The target is an Entamoeba leucine-rich repeat protein of the BspA family, or possibly one domain of it.

Target sequence: MKRTLDKYTGMIVSTYFENINDFINFEMTCKKYEGNMEKFHFNPIPITIKTRRYFPNIETLHLRKENEEKIEGGKINKKVIWYKKTYSDAIEEINKGNECKNICYTKEDRKKYGNNVPKNVNILENECYSHCIDLETVTIPSNVKSIGYKCFCGCTSLKSINIPQSVTLIGDKCFLYCISLTSISLPQHNRMLDWMCFYGCDKLTRLTFKSSV

Starting minibinder: EKDLEIRFPPSFFSLLFKLIRVTGSKEAFREFLSWLSKFAKKTGKDADSDFLSFFLQRFLRIFRKNPSPEVKDFISLFRRFMSKKDFRIRRRR

All structures and binding effects here were computed rather than measured, and may be mistaken.

## Mutant 1: positions 8, 14 and 26

The binder received F8->L, S14->N and K26->F. Loop residue F8 had touched target T205 and L207, S14 in the first helix had met target D202, and loop residue K26 had rested against target W195.

These replacements presumably made the binder far inferior to the parent sequence, the best design so far. The mutant could not be placed reliably on the target, leaving the cause unclear.

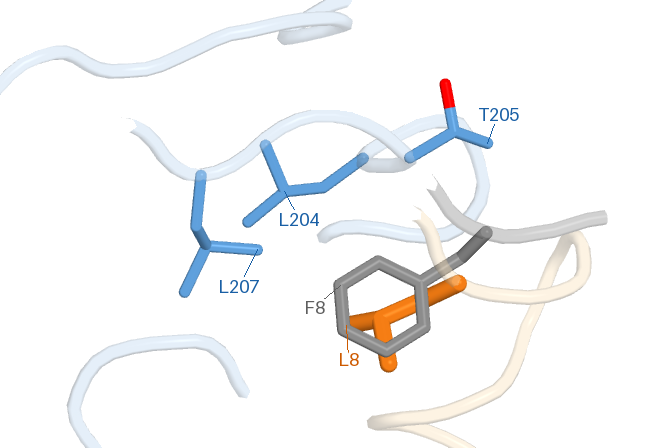
F8->L near target L204, T205 and L207, with the old side chain gray, the new one orange and target residues blue. Here and below, any dashes link polar atoms that lie close in one sampled model; the text counts only contacts that most of the models share.

## Mutant 2: positions 1, 2 and 17

This mutant combined E1->G, K2->E and F17->L. The binder's first two residues had made backbone hydrogen bonds to target S211 and Q188, while F17, in the first helix, had covered target F198, Y199, G200 and C201.

Binding was predicted to weaken relative to the parent sequence. E2 kept the bond to Q188, but G1 only grazed the target and L17 reached just F198. Reduced coverage by the smaller leucine may have contributed.

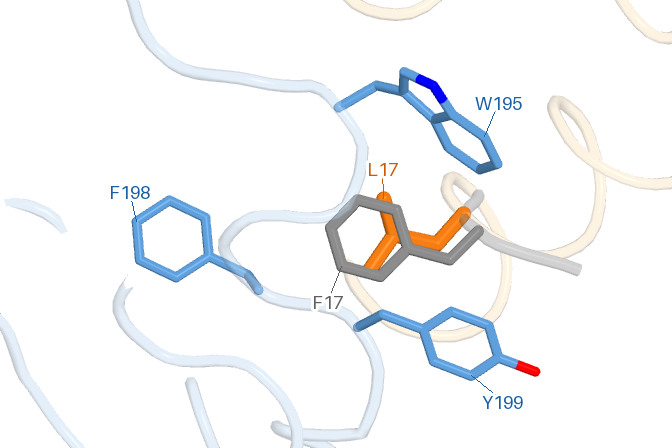
F17->L beside target W195, F198 and Y199, with the old binder overlaid on the new pose.

## Mutant 3: positions 7, 17 and 29

The replacements were R7->Q, F17->Y and F29->Y. On the binder's first strand, R7 had lain against the similarly charged target R206. F17 had covered target F198 through C201, and F29, in the second helix, had touched target W195 and F198.

The mutant's modelled affinity was about the same as that of the parent sequence, which was retained. Q7 hydrogen-bonded to target T205, Y17 to the backbone of W195, F198 and Y199, and Y29 to the backbone of D194. Tyrosine preserves the ring, which may explain the tolerance, and new hydrogen bonds often merely replace bonds to water.

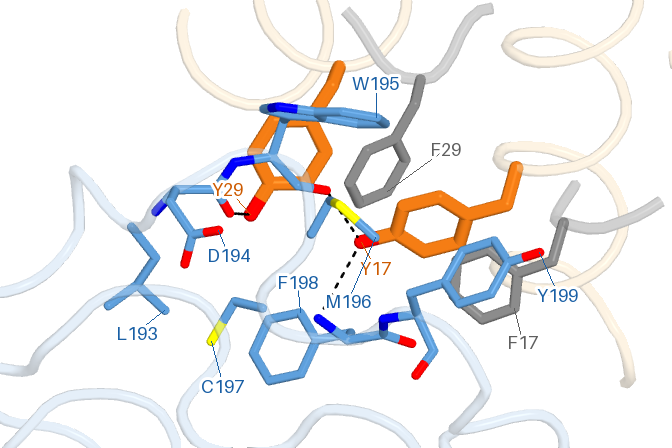
F17->Y and F29->Y near target D194, W195, F198 and Y199.

## Mutant 4: position 17

F17->L was made alone, exchanging the binder ring that lay over target F198 through C201 for a branched side chain.

Introduced into the parent sequence, it produced a large predicted loss in binding. No dependable pose emerged. Since both residues are hydrophobic, the ring's size and flat shape probably mattered.

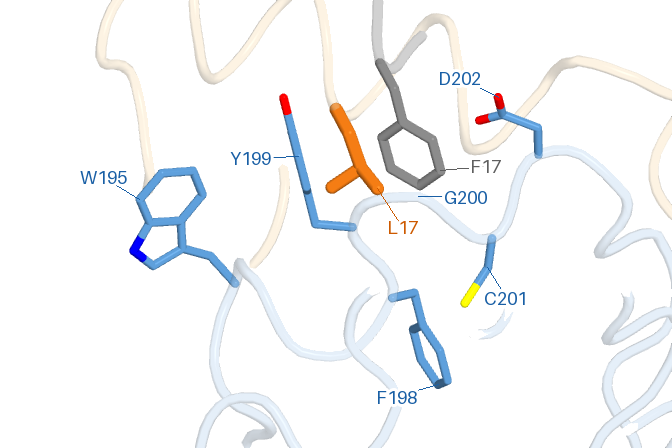
F17->L beside target W195 and F198 through D202.

## Mutant 5: positions 8, 17 and 36

Here the binder carried F8->L, F17->Q and L36->I. F8 had contacted target T205 and L207, F17 the patch around target F198, and L36, in the second helix, target L207.

The prediction was a worse binder. L8 preserved its predecessor's contacts, including a backbone hydrogen bond to T205. I36 met target F209, which binder L4 no longer leaned against, and Q17 touched only Y199. A flexible amide may substitute poorly for the ring, although no replacement was isolated.

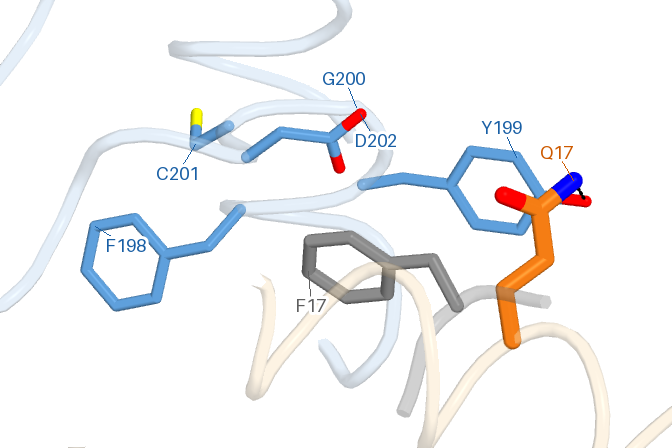
F17->Q beside target F198 through D202.

## Mutant 6: position 7

R7->D reversed the charge of the binder strand residue that had pressed against target R206.

This mutant was predicted to bind better and became the parent sequence. D7 formed a salt bridge with R206, so the gain likely came from turning repulsion into attraction. Binder R90 now also lay near R206, introducing another like-charge pairing.

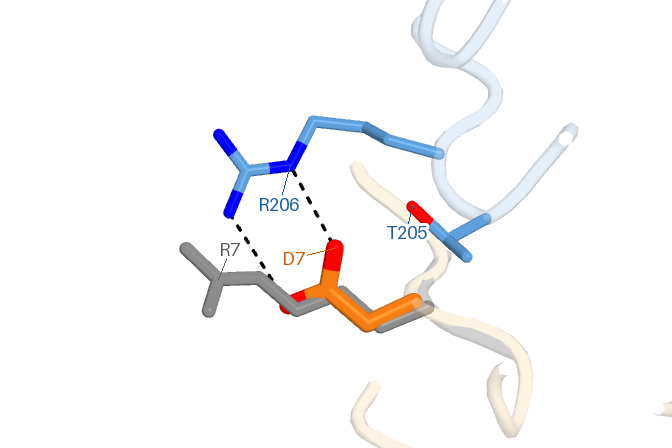
R7->D next to target T205 and R206.

## Mutant 7: position 36

L36->Q was added alone. In the new parent sequence, this binder leucine sat against target F209.

The replacement presumably left the binder far inferior to the parent sequence. Its position on the target became uncertain. Glutamine's amide is costly to remove from water, which plausibly makes it a poor partner for a phenyl ring.

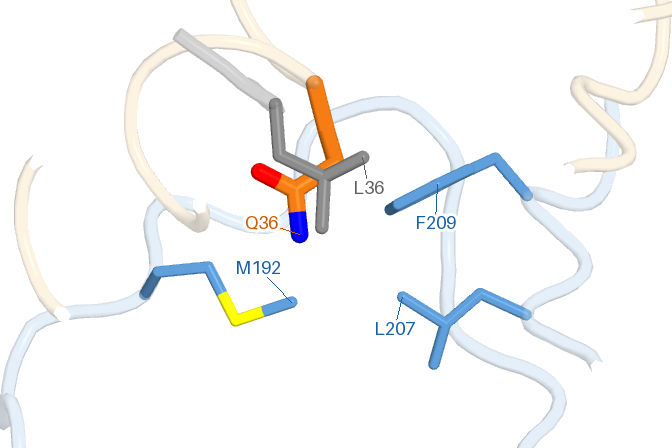
L36->Q near target M192, L207 and F209, with the mutant overlaid on the earlier pose.

## Mutant 8: positions 21, 29 and 36

This mutant joined R21->Y, F29->R and L36->F. Binder R21, in the first helix, had brushed target Y199. F29 had lain against target W195 and F198, and L36 against target F209.

Computed binding was greatly weakened, with no trustworthy arrangement of the complex. Burying a charge at position 29 or crowding position 36 could each have been responsible.

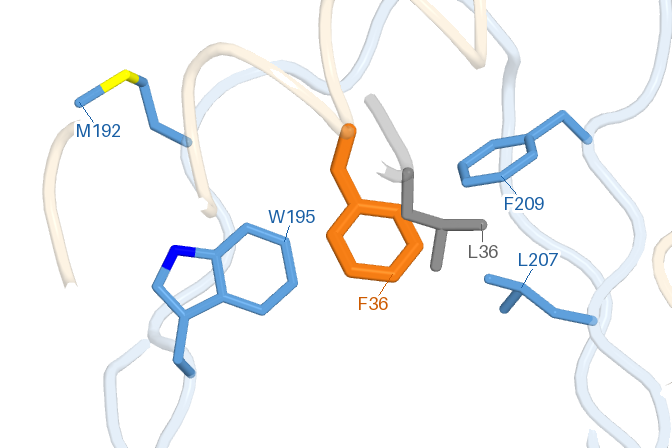
L36->F near target M192, W195, L207 and F209.

## Mutant 9: position 17

F17->L was made alone in the parent sequence containing D7, where the binder ring still spanned target F198 through C201.

The expected affinity was far lower than that of the parent sequence. L17 retained only F198, and binder K41 approached the similarly charged target R191. The lost coverage again suggested that leucine could not fill the ring's place.

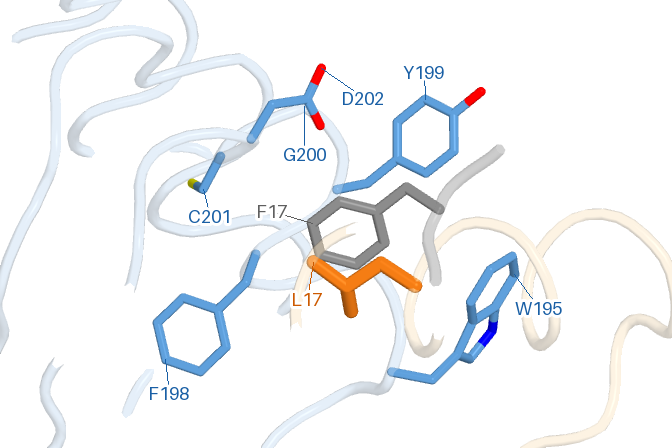
F17->L near target W195, F198, Y199, G200, C201 and D202.

## Mutant 10: positions 1, 4 and 90

The replacements were E1->Q, L4->Y and R90->A. Binder E1 had grazed target Q188 and S211. L4, on the first strand, had met target F209 through both backbone hydrogen bonding and side-chain contact, and R90, on the second strand, had been near target R206.

Together they produced a large loss in predicted binding. The pose was unresolved, so the cause was unclear. Any benefit of removing R90's charge may have been masked, perhaps by the bulkier Y4.

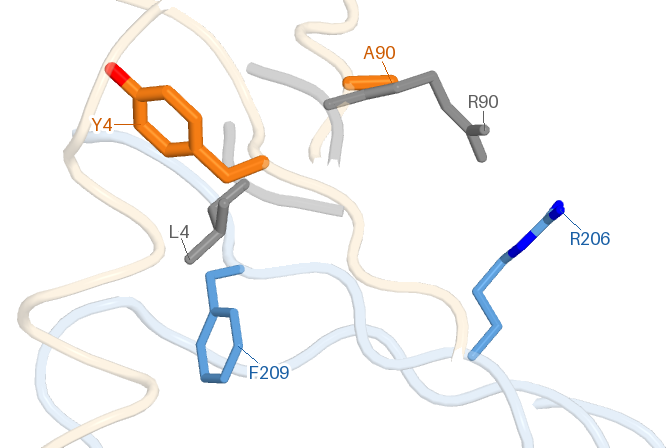
L4->Y and R90->A with target R206 and F209.

## Mutant 11: positions 6, 21 and 29

I6->T, R21->E and F29->I came together. Binder I6 had paired its backbone with that of target L207, R21 had lightly touched target Y199, and F29 had met target W195 and F198.

The result was a much worse predicted binder, lacking a reliable pose. Threonine can make the same backbone bonds as isoleucine, so lost hydrophobic bulk at position 6 or 29, or the charge reversal at 21, seemed a likelier explanation.

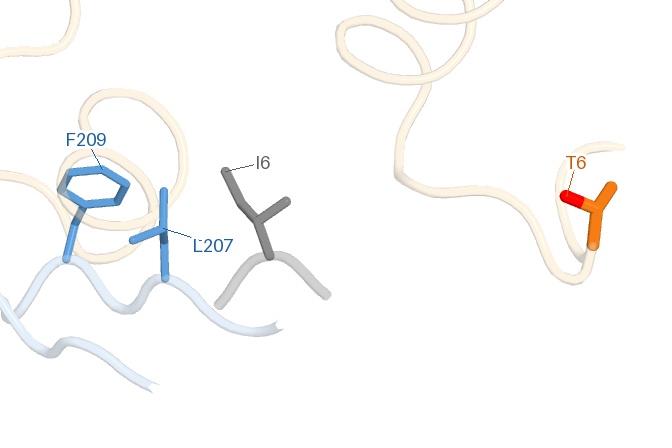
I6->T near target L207 and F209, with the mutant overlaid on the earlier pose.

## Mutant 12: positions 17, 20 and 90

This mutant carried F17->W, I20->T and R90->Y. Binder F17 had covered target F198 through C201, nearby I20 had made no consistent target contact, and R90 had neighbored target R206.

The modelled interface bound far worse, and no convincing placement was found. Tryptophan may have been too large for the site, though the accompanying replacements prevented a firm conclusion.

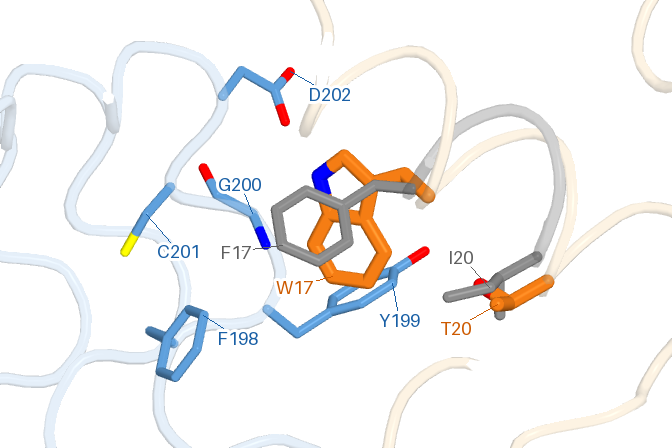
F17->W and I20->T near target F198 through D202, with the mutant overlaid on the earlier pose.

## Mutant 13: positions 14, 17 and 21

S14->N, F17->W and R21->W altered one face of the binder's first helix. The original residues had respectively touched target D202, covered F198 through C201, and skimmed Y199.

These replacements presumably made the binder much poorer than the parent sequence. It had no well-defined pose. Two tryptophans a helical turn apart might have crowded this surface.

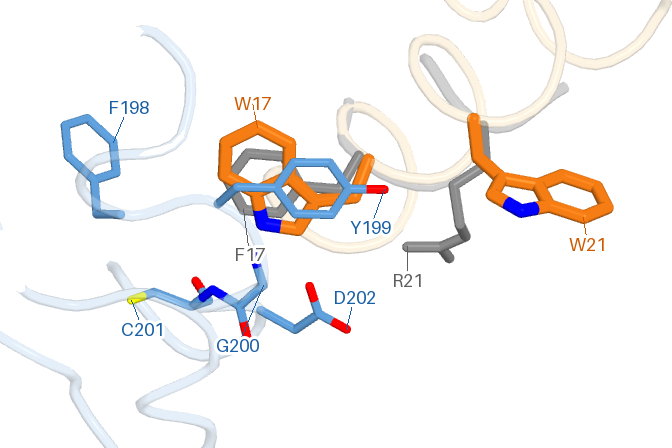
F17->W and R21->W near target F198 through D202, with the mutant overlaid on the earlier pose.

## Mutant 14: positions 7, 9 and 17

Histidines entered through D7->H, P9->H and F17->H. Binder D7 had formed the salt bridge with target R206, loop residue P9 had brushed target T205, and F17 had lain over the patch around target F198.

Predicted binding was sharply weakened, and the complex could not be modelled with confidence. Losing the negative charge at 7, loosening the loop and shrinking the ring at 17 were all plausible causes.

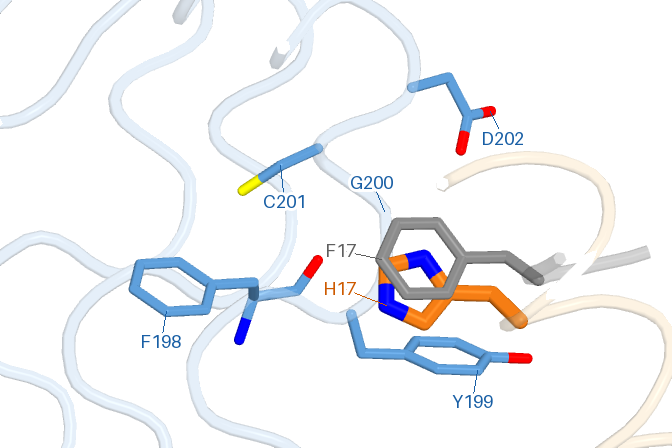
F17->H beside target F198 through D202.

## Mutant 15: positions 14, 20 and 54

The binder received S14->R, I20->V and F54->R. S14 had touched target D202, whereas I20 and the third helix's F54 had lacked persistent target contacts.

The modelled affinity was higher, and this mutant became the parent sequence. R14 lay against D202, while R54 made no lasting contact. V20, F17 and R21 all met target W195, although F17 left C201. A closer fit around W195 or a positive charge near D202 may have helped, but no salt bridge appeared there and no single replacement could be credited.

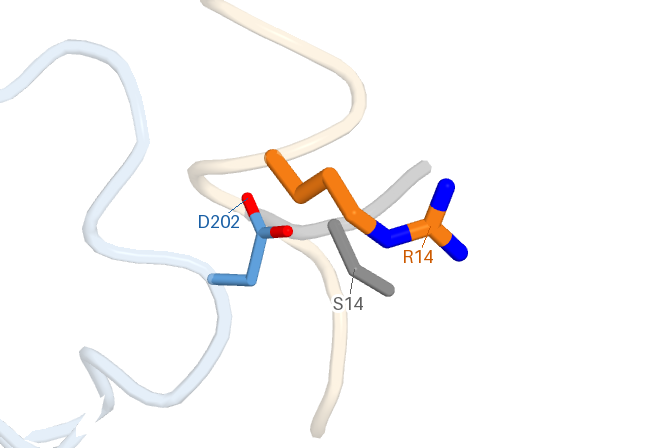
S14->R next to target D202.

## Mutant 16: positions 1, 2 and 51

The replacements were E1->G, K2->L and F51->E. Binder K2 had grazed target S211, while neither E1 nor the third helix's F51 had consistently reached the target.

Introduced into the parent sequence, they produced a predicted gain in binding and were carried forward. G1 and L2 only skimmed S211, and E51 had no stable target partner. Elsewhere, binder F13 took over side-chain contact with target T205 from F8. These contacts did not explain the gain.

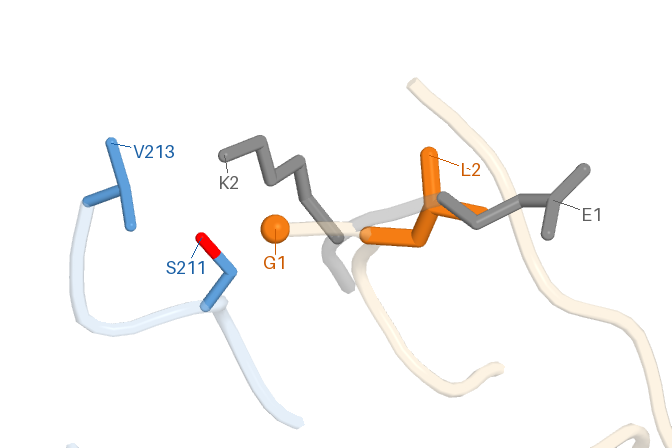
E1->G and K2->L near target S211 and V213, with the old binder overlaid on the new pose.

## Mutant 17: positions 17, 36 and 41

This mutant combined F17->L, L36->Q and K41->E. Binder F17 had contacted target W195, F198 and Y199. In the second helix, L36 had met target F209 and K41 target Q188.

The calculation gave a far worse binder, without a credible pose. F17->L and L36->Q had each been damaging alone in earlier predictions, so little could be inferred about K41->E.

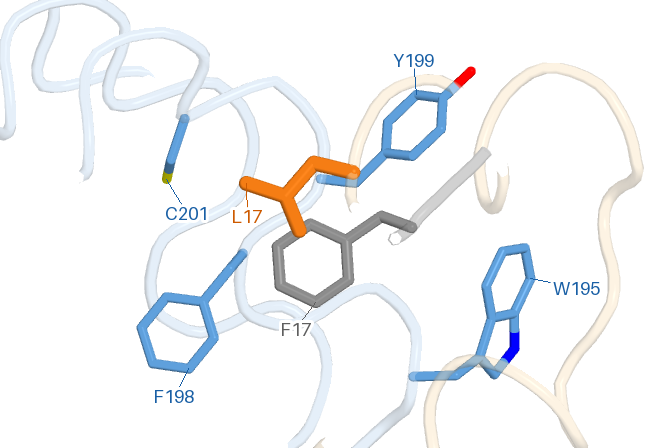
F17->L near target W195, F198, Y199 and C201.

## Mutant 18: positions 33, 36 and 37

L33->M, L36->Q and S37->N changed the binder's second helix. All three original residues had touched target F209, with L33 also reaching L193 and S37 hydrogen-bonding to N190.

The interface was predicted to bind far worse. Q36 still met F209, but M33 only grazed it, and N37 lost the hydrogen bond and merely brushed target R191. The hydrophobic cover over F209 had probably deteriorated, consistent with the effect of L36->Q alone.

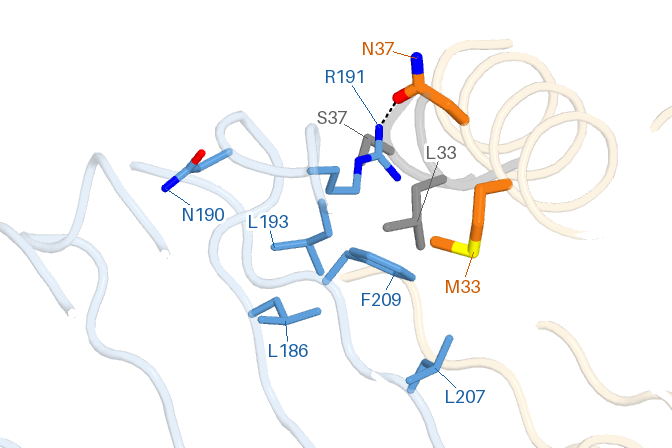
L33->M and S37->N near target N190, R191, L193 and F209.

## The resulting design

Mutant 16 was the best overall, with a confidently modelled interface and far better predicted binding than the starting design. It carried E1->G, K2->L, R7->D, S14->R, I20->V, F51->E and F54->R.

Final sequence: GLDLEIDFPPSFFRLLFKLVRVTGSKEAFREFLSWLSKFAKKTGKDADSDELSRFLQRFLRIFRKNPSPEVKDFISLFRRFMSKKDFRIRRRR

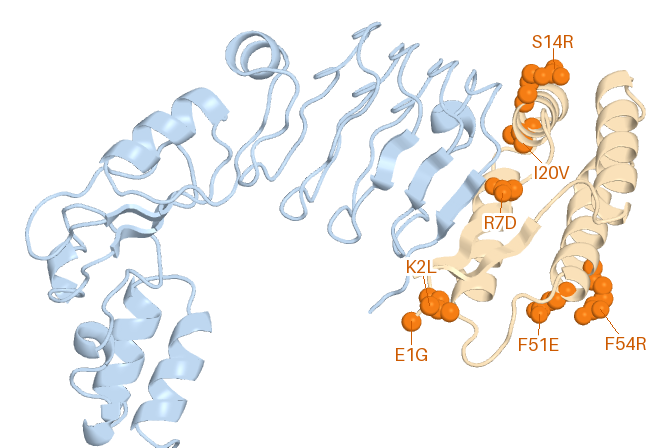
The final complex, with the target pale blue, the binder pale orange and side chains differing from the start shown as orange spheres.

## What the predictions favor

The predictions favor a binder strand whose backbone, at positions 4, 6 and 8, pairs with target F209, L207 and T205. Acidic side chains suit this strand: binder D3 formed a salt bridge with target K210, and E5 and D7 with R206. Position 7 gave the clearest evidence, with aspartate preferred over arginine.

Around target W195, F198 and Y199, the models favor phenylalanine at binder positions 17 and 29, with tyrosines tolerated in one combination. V20 and R21 bordered this patch, and R14 met target D202, though their individual value was untested. Target F209 appears to want nonpolar cover from binder L33 and L36, beside a small S37 that hydrogen-bonds to target N190.

The clearest things to avoid, by these predictions, are leucine at binder position 17, glutamine at 36 and a positive charge at 7. Glutamine, histidine and tryptophan at 17 also fared poorly, but only in combination with other replacements.